# Mutating a nanobody against PatD

The target is the heterocyst frequency control protein PatD from Nostocales.

Target sequence: MSLSSDKYQALVNLLEQLRTDVSNLQVSTPELKERVATLQEFFGQEIVPLAEAANSREQSYQTEMSKQLRLLALDVMFLQGARQTATTQTRLKTISDRLSTLIQYCQAVLQQGTQ

Starting nanobody, numbered sequentially rather than by an antibody scheme: EVQLQASGGGLVQAGGSLRLSCAASGRTGGIILMAWFRQAPGKEREFVTAIYWSTGKISYTDSVKGRFTISRDNAKNTVYLEMNSLKPEDTAVYYCATLPEGGPSSAAFPYLDIYWGQGTQVTVSS

The two are predicted to dock like this:
Amino acid sequence: MSLSSDKYQALVNLLEQLRTDVSNLQVSTPELKERVATLQEFFGQEIVPLAEAANSREQSYQTEMSKQLRLLALDVMFLQGARQTATTQTRLKTISDRLSTLIQYCQAVLQQGTQ
Amino acid sequence: EVQLQASGGGLVQAGGSLRLSCAASGRTGGIILMAWFRQAPGKEREFVTAIYWSTGKISYTDSVKGRFTISRDNAKNTVYLEMNSLKPEDTAVYYCATLPEGGPSSAAFPYLDIYWGQGTQVTVSS
């Protein structure tokens, strides 16, 4: 497994664990905020530098992942304003779906790396 | 760089109305969303409302639903916040924010690309 594949797999592991904890209601909003910040930091420090050696398809996936990570941070901010159970459940569903999208993008890059 | 200019704040009696505006300038790329947040003294900045630029989808925090209305003028890259039935607990500095289109450079993290305006004070007296 290349160093590039190792970094994407590490990101997948972080995303999957958070998605599981969100789906099981096993993460507080302060912890969720911290873990999203960790995902953003990992992406910027470990994934973004790979783009300089990456093909245009991988660079496009990184651009979409960056957008999703920015939206994920806003989702957590929107969750902080939720007062009703239904609003909280909707915000958490949005967060879970966005984590799934991020995992899908990482997996697509990992599959391309087998060329 | 995006610059945000918010205006329209002021002092109003409870039950009153105010209209805030926020214009985005400086960046020629697209906008993913524009939003209003607020920060009361001694509290964290909290989400109020947002509008997604491409779809027009709107979200409101629970405490303002039915009282506040966000709207936009696409041609001017401007959002408005119409605040009705104001309560003392709505007293805060109101900030507009934007998430522009575009990918990060190697030095930009996703949370660093959210741009904030300087804020406008809204004070609701009883």

All the structures and outcomes described here are computed predictions, and none comes from an experiment.

## 1. Glu101Gln + Pro104Tyr

This pair of CDR3 mutations is computed to be neutral. Binder Glu101 only grazes target Lys67 and Arg70, and glutamine keeps just the faint contact with Arg70. Binder Pro104 has no stable partner, and even the larger tyrosine merely brushes target Thr63. Exchanging marginal contacts seems to matter little, and the starting design remains the current lead.

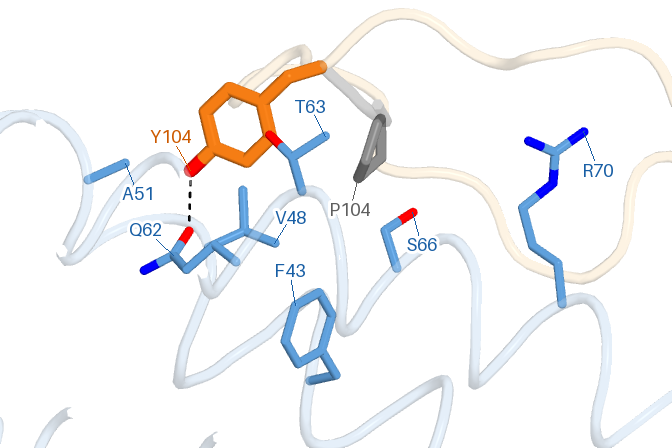
Pro104Tyr near target Gln62, Thr63 and Ser66, with the old side chain in gray, the new one in orange and target residues in blue. These views use one predicted model apiece and draw its polar contacts as dashes; a bond that most other predictions lack is treated as absent in the text.

## 2. Tyr111Ser + Asp113Tyr

The variant is computed to be strongly unfavorable. In the current lead, Tyr111 rests against target Gln40 and Asp113 forms a salt bridge with target Arg70. After mutation, the binder cannot be placed reliably. Losing the ring at 111 or adding one at 113 could be responsible, but the effects cannot be separated.

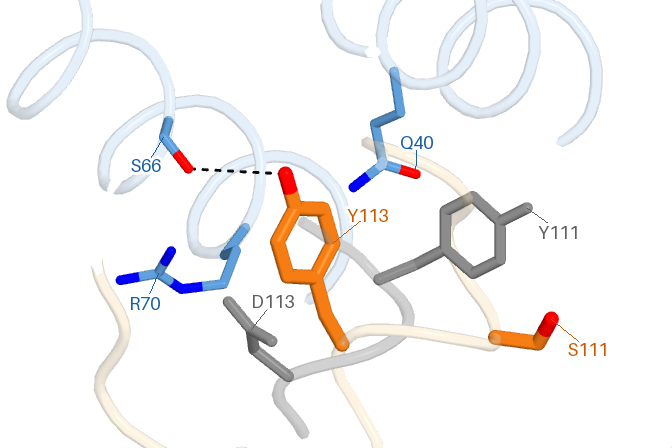
Tyr111Ser + Asp113Tyr, with target Gln40, Ser66 and Arg70.

## 3. Pro100Val

Pro100Val is computed to be unfavorable. The CDR3 proline lightly touches target Arg70, whereas valine has no lasting contact, although the backbone of binder Leu112 gains a hydrogen bond to that arginine. These contacts hardly explain the decline. Proline restricts backbone rotation, so it may help shape the loop.

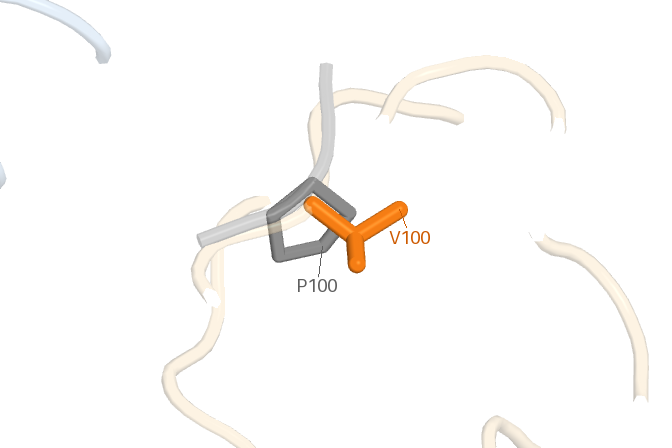
Pro100Val, with no target residue near enough to draw.

## 4. Ser106Asp + Phe109Met

Together these mutations are computed to make little difference. Binder position 106 has no steady partner as serine or aspartate. Binder Phe109 lies against target Gly44, a contact that methionine gives up, which suggests that this packing is dispensable.

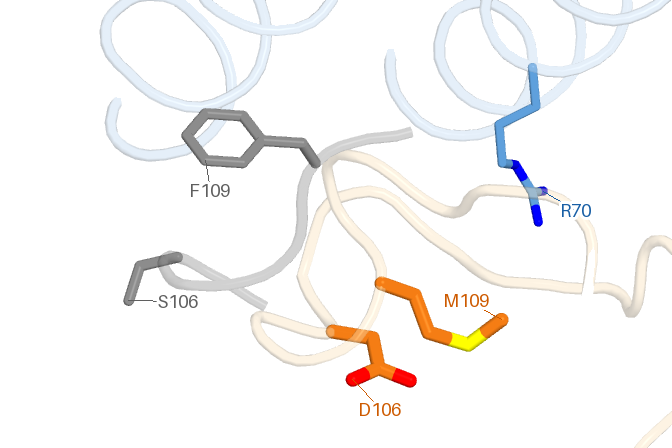
Ser106Asp + Phe109Met near target Arg70, with the old binder superimposed on the new pose.

## 5. Leu33Pro + Tyr111Phe

The computed effect is strongly unfavorable. In the current lead, Leu33 of CDR1 meets target Leu74 and Tyr111 meets target Gln40, but the variant yields no trustworthy complex. Proline removes both a branched hydrophobic side chain and a backbone hydrogen-bond donor, while phenylalanine removes only a hydroxyl. Leu33Pro is therefore the likelier cause, though it is not tested alone.

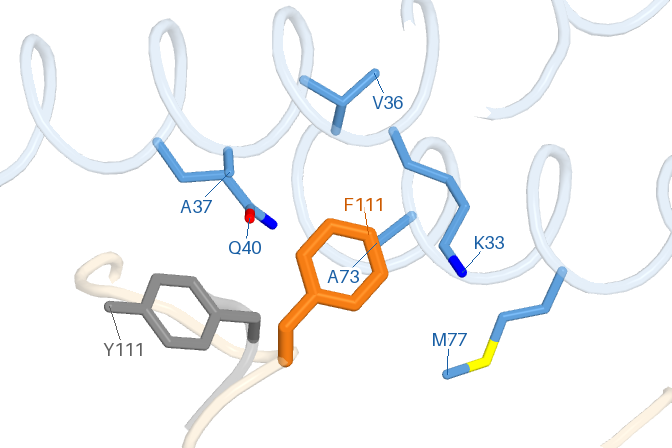
Tyr111Phe, with target residues including Val36, Ala37 and Gln40.

## 6. Ile32Val + Pro104Arg

This combination is computed to be neutral. Binder Val32 keeps the isoleucine's contact with target Lys67 and adds Leu71, while the long Arg104 reaches target Ala51 and Gln62, which proline does not. In the framework, Phe37 gains packing against target Phe78 and Asp62 loses it against target Arg83. New contacts do not necessarily improve a design.

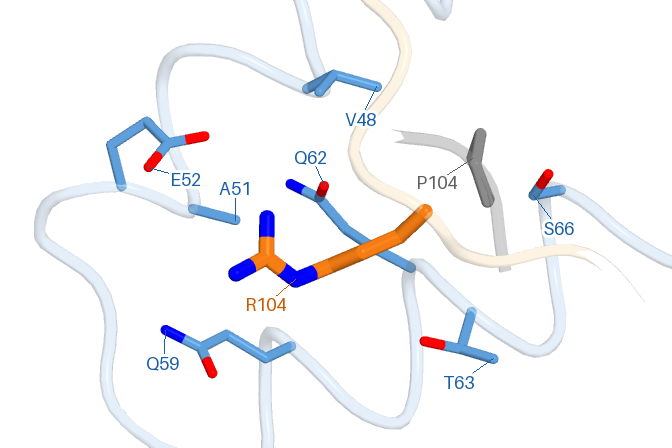
Pro104Arg among target Val48, Ala51, Glu52 and Gln62.

## 7. Pro110Gly

Pro110Gly is computed to be neither favorable nor unfavorable. The proline skims target Ser66 and Arg70, and glycine skims Gln40 instead, while binder Phe109 settles against target Ser66 and Arg70. In this arrangement of CDR3, the proline appears to have little packing to lose.

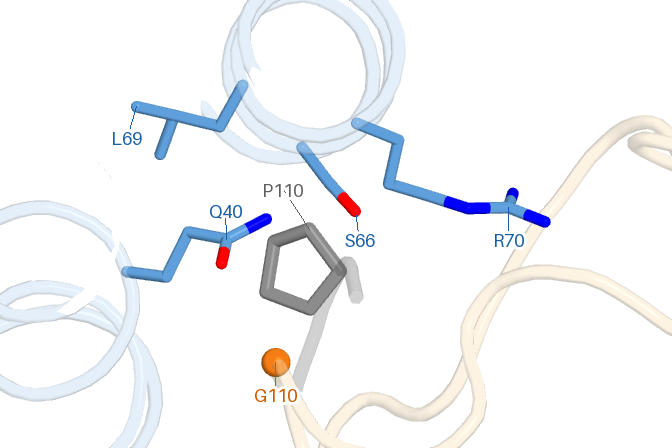
Pro110Gly beside target Gln40, Ser66, Leu69 and Arg70.

## 8. Gly103Pro + Asp113Ile

The computed result is about level with the current lead. Binder position 103 loses a faint contact with target Arg70, and Ile113 only brushes that arginine where aspartate forms a salt bridge. Binder Leu112 gains packing against target Ala73. The salt bridge seems inessential, perhaps because exposed charges can be satisfied by water or because the new packing compensates.

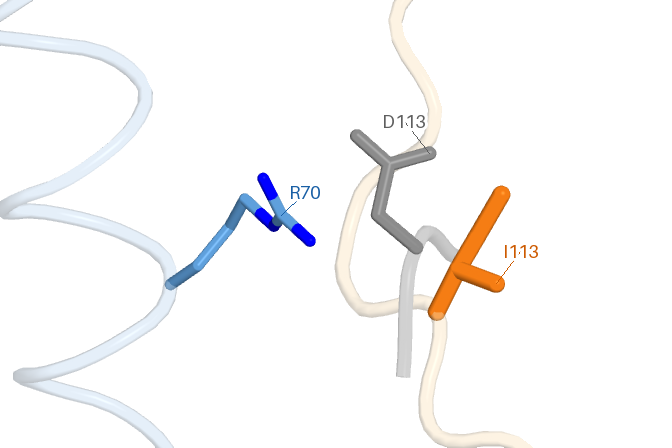
Asp113Ile next to target Arg70.

## 9. Ser106Asp

On its own, Ser106Asp is computed to be neutral. Neither side chain engages the target steadily, so the added charge probably faces solvent. This agrees with variant 4, and the starting design is still the current lead.

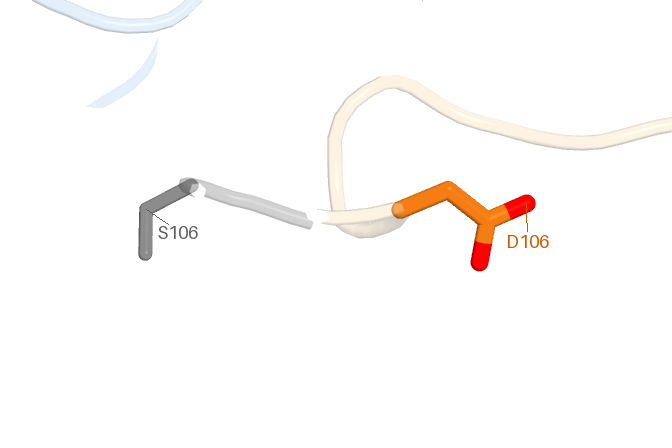
Ser106Asp, with the old binder superimposed on the new pose and no target residue within drawing range.

## 10. Tyr52Arg + Leu99Gln

These mutations are computed to be strongly unfavorable. In the current lead, Tyr52 of CDR2 sits loosely by target Leu71, Asp75 and Phe78, and Leu99 of CDR3 presses against target Arg70, Leu71 and Leu74. No dependable placement emerges for the variant. Charged and polar replacements plausibly suit this largely hydrophobic helix face poorly, though either mutation could dominate.

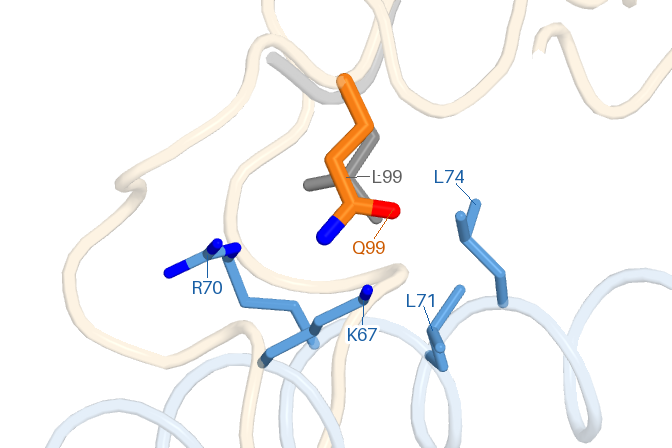
Leu99Gln near target Lys67, Arg70, Leu71 and Leu74, with the variant superimposed on the earlier pose.

## 11. Ala107Val + Ile114Leu

This variant is computed to be favorable and becomes the current lead, carrying both mutations forward. Binder Ala107 has no stable contact, but valine reaches target Gly44 and Pro49. Binder Leu114 touches target Leu74 more lightly than isoleucine does.

Elsewhere, binder Tyr52 and Phe109 gain packing against target Phe78 and Gln40, respectively. Binder Lys65 gains a hydrogen bond to target Thr87, and binder Leu99 eases away from target Leu71. The added nonpolar surface at 107 is a plausible benefit, but neither mutation is isolated.

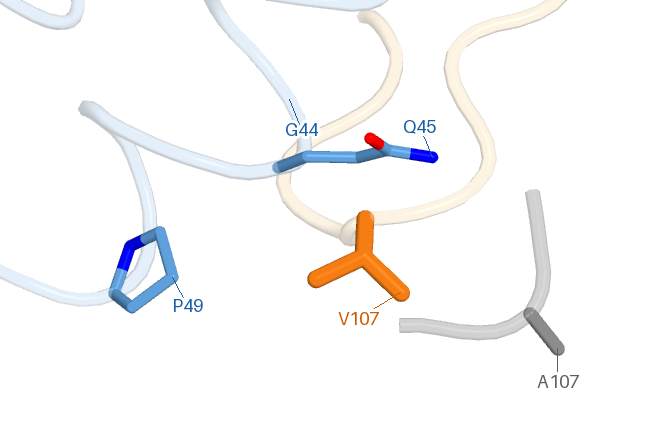
Ala107Val by target Gly44, Gln45 and Pro49, with the old binder superimposed on the new pose.

## 12. Phe109Tyr

Phe109Tyr is computed to be favorable and joins the current lead. The phenylalanine by now lies against target Gln40, Phe43, Ser66 and Arg70. Tyrosine instead hydrogen-bonds to Arg70 through its backbone, so the new hydroxyl does not directly explain the gain.

The loop appears to resettle. Binder Val107 moves from target Gly44 to Val48, binder Ala108 meets target Gln62, and the backbone of binder Pro110 hydrogen-bonds to target Gln40. This may outweigh the packing that binder Leu99 loses against target Arg70 and Leu74.

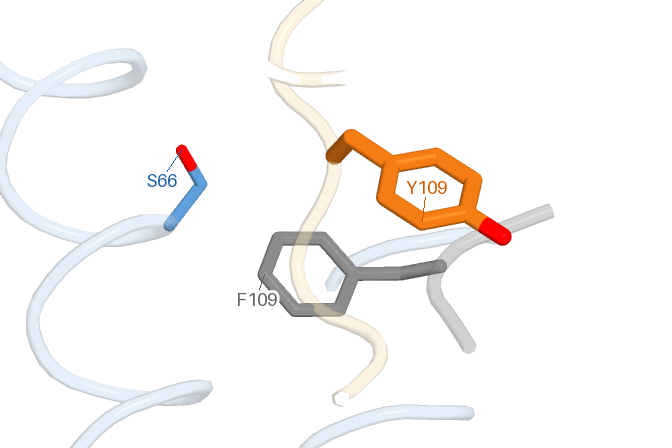
Phe109Tyr near target Ser66, with the old binder superimposed on the new pose.

## 13. Leu99Tyr + Tyr109Leu

Against the current lead, this pair is computed to be strongly unfavorable. Binder Leu99 only grazes target Leu71 and Leu74, whereas tyrosine packs against both and against Arg70, also hydrogen-bonding to the arginine's backbone. However, binder position 109 loses its backbone hydrogen bond to target Arg70. Packing also disappears between binder Ala108 and target Gln62, and between binder Pro110 and target Gln40 and Ser66. Either mutation may unseat this stretch of CDR3, at a cost that the gains at 99 do not cover.

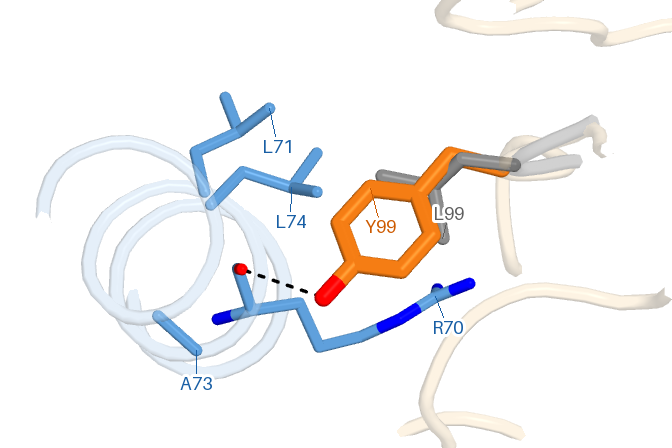
Leu99Tyr with target Arg70, Leu71, Ala73 and Leu74.

## 14. Ile32Leu + Pro110Asp

A strongly unfavorable outcome is computed for this variant. Binder position 32 is marginal before and after. Binder Pro110, however, now nestles against target Gln40, Phe43, Ser66 and Leu69, and aspartate retains only a slight touch on Gln40, without the backbone hydrogen bond.

Binder Ala108, Tyr109 and Tyr111 also lose interactions with target Gln62, Arg70 and Glu41, respectively, although binder Tyr52 and Leu99 gain packing. A carboxylate probably fits this partly hydrophobic site badly, though Ile32Leu may contribute. The neutral result for glycine in variant 7 comes from a design in which the proline is only loosely engaged.

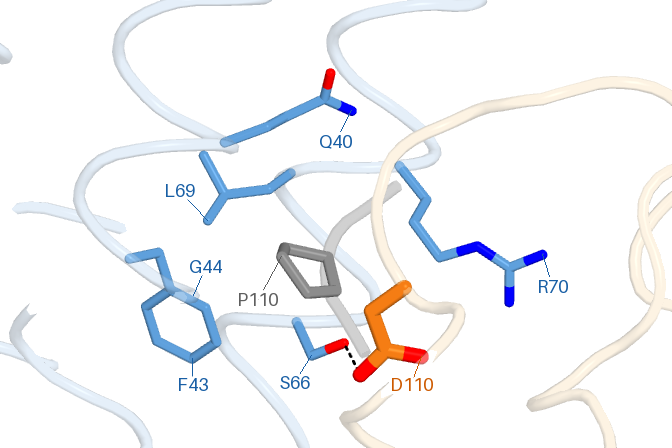
Pro110Asp among target Gln40, Phe43, Ser66 and Leu69.

## 15. Val107Trp + Tyr111Phe

The pair is computed to be favorable, and both mutations enter the current lead. Where Val107 contacts only target Val48, the broad tryptophan ring covers target Val48, Ala51, Glu52 and Gln59. Trp107 also hydrogen-bonds to target Gln62 and, through its backbone, to target Thr63.

Binder Phe111 gives up the tyrosine's hydrogen bond to target Glu41 but packs against both Gln40 and Glu41, and binder Asp113 regains its salt bridge with target Arg70. The contacts suggest that tryptophan drives the gain, although no variant isolates it. The tolerance of Phe111 here also adds to the suspicion on Leu33Pro in variant 5.

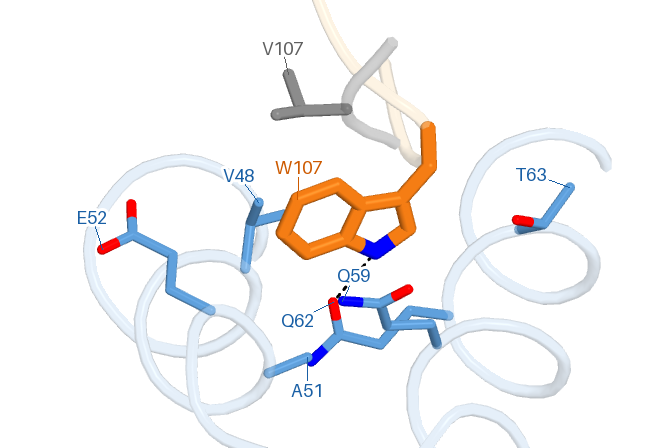
Val107Trp with target Val48, Ala51, Glu52, Gln59, Gln62 and Thr63.

## The final design

The best design is variant 15, which carries Ala107Trp + Phe109Tyr + Tyr111Phe + Ile114Leu and is computed to be strongly favorable relative to the start.

Final sequence: EVQLQASGGGLVQAGGSLRLSCAASGRTGGIILMAWFRQAPGKEREFVTAIYWSTGKISYTDSVKGRFTISRDNAKNTVYLEMNSLKPEDTAVYYCATLPEGGPSSWAYPFLDLYWGQGTQVTVSS

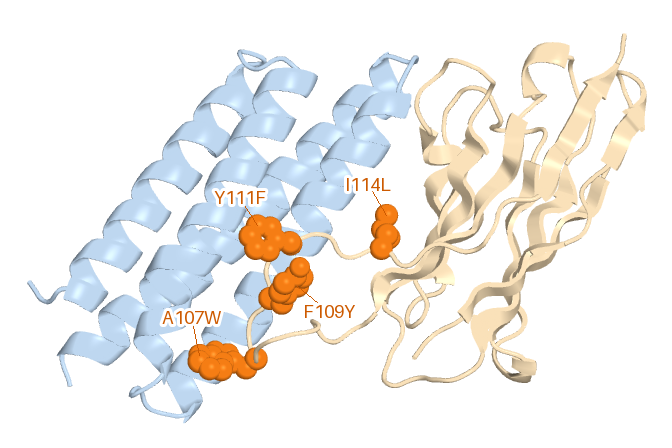
The whole final complex, with the target in pale blue, the binder in pale orange and side chains that differ from the start as orange spheres.

## What PatD wants from a binder

The predictions favor hydrophobic cover for target Leu74, Met77 and Phe78, supplied by binder Leu33, Phe37, Phe47, Leu112 and Leu114. Beside this patch, binder Tyr60, Thr61 and Asp62 hydrogen-bond to the target stretch from Gly81 to Arg91. The framework residues are never mutated, so their importance is inferred from the modelled contacts alone.

All the retained mutations lie in CDR3. There the predictions favor a large aromatic at 107, reaching target Val48 and Gln62, followed by tyrosine at 109, proline at 110 against target Phe43 and Leu69, and an aromatic ring at 111 against target Gln40. Proline is also preferred to valine at 100. Binder positions 101, 103, 104, 106 and 113 tolerate the substitutions found in the neutral variants, at least in the starting design.

The predictions disfavor variants with proline at binder position 33, polar replacements at 52 and 99, aspartate at 110, serine at 111 with tyrosine at 113, or tyrosine at 99 with leucine at 109, though each warning rests on a double mutation. Above all, they favor keeping binder residues 107 to 111 seated together against the target helices, even at the expense of extra contacts elsewhere.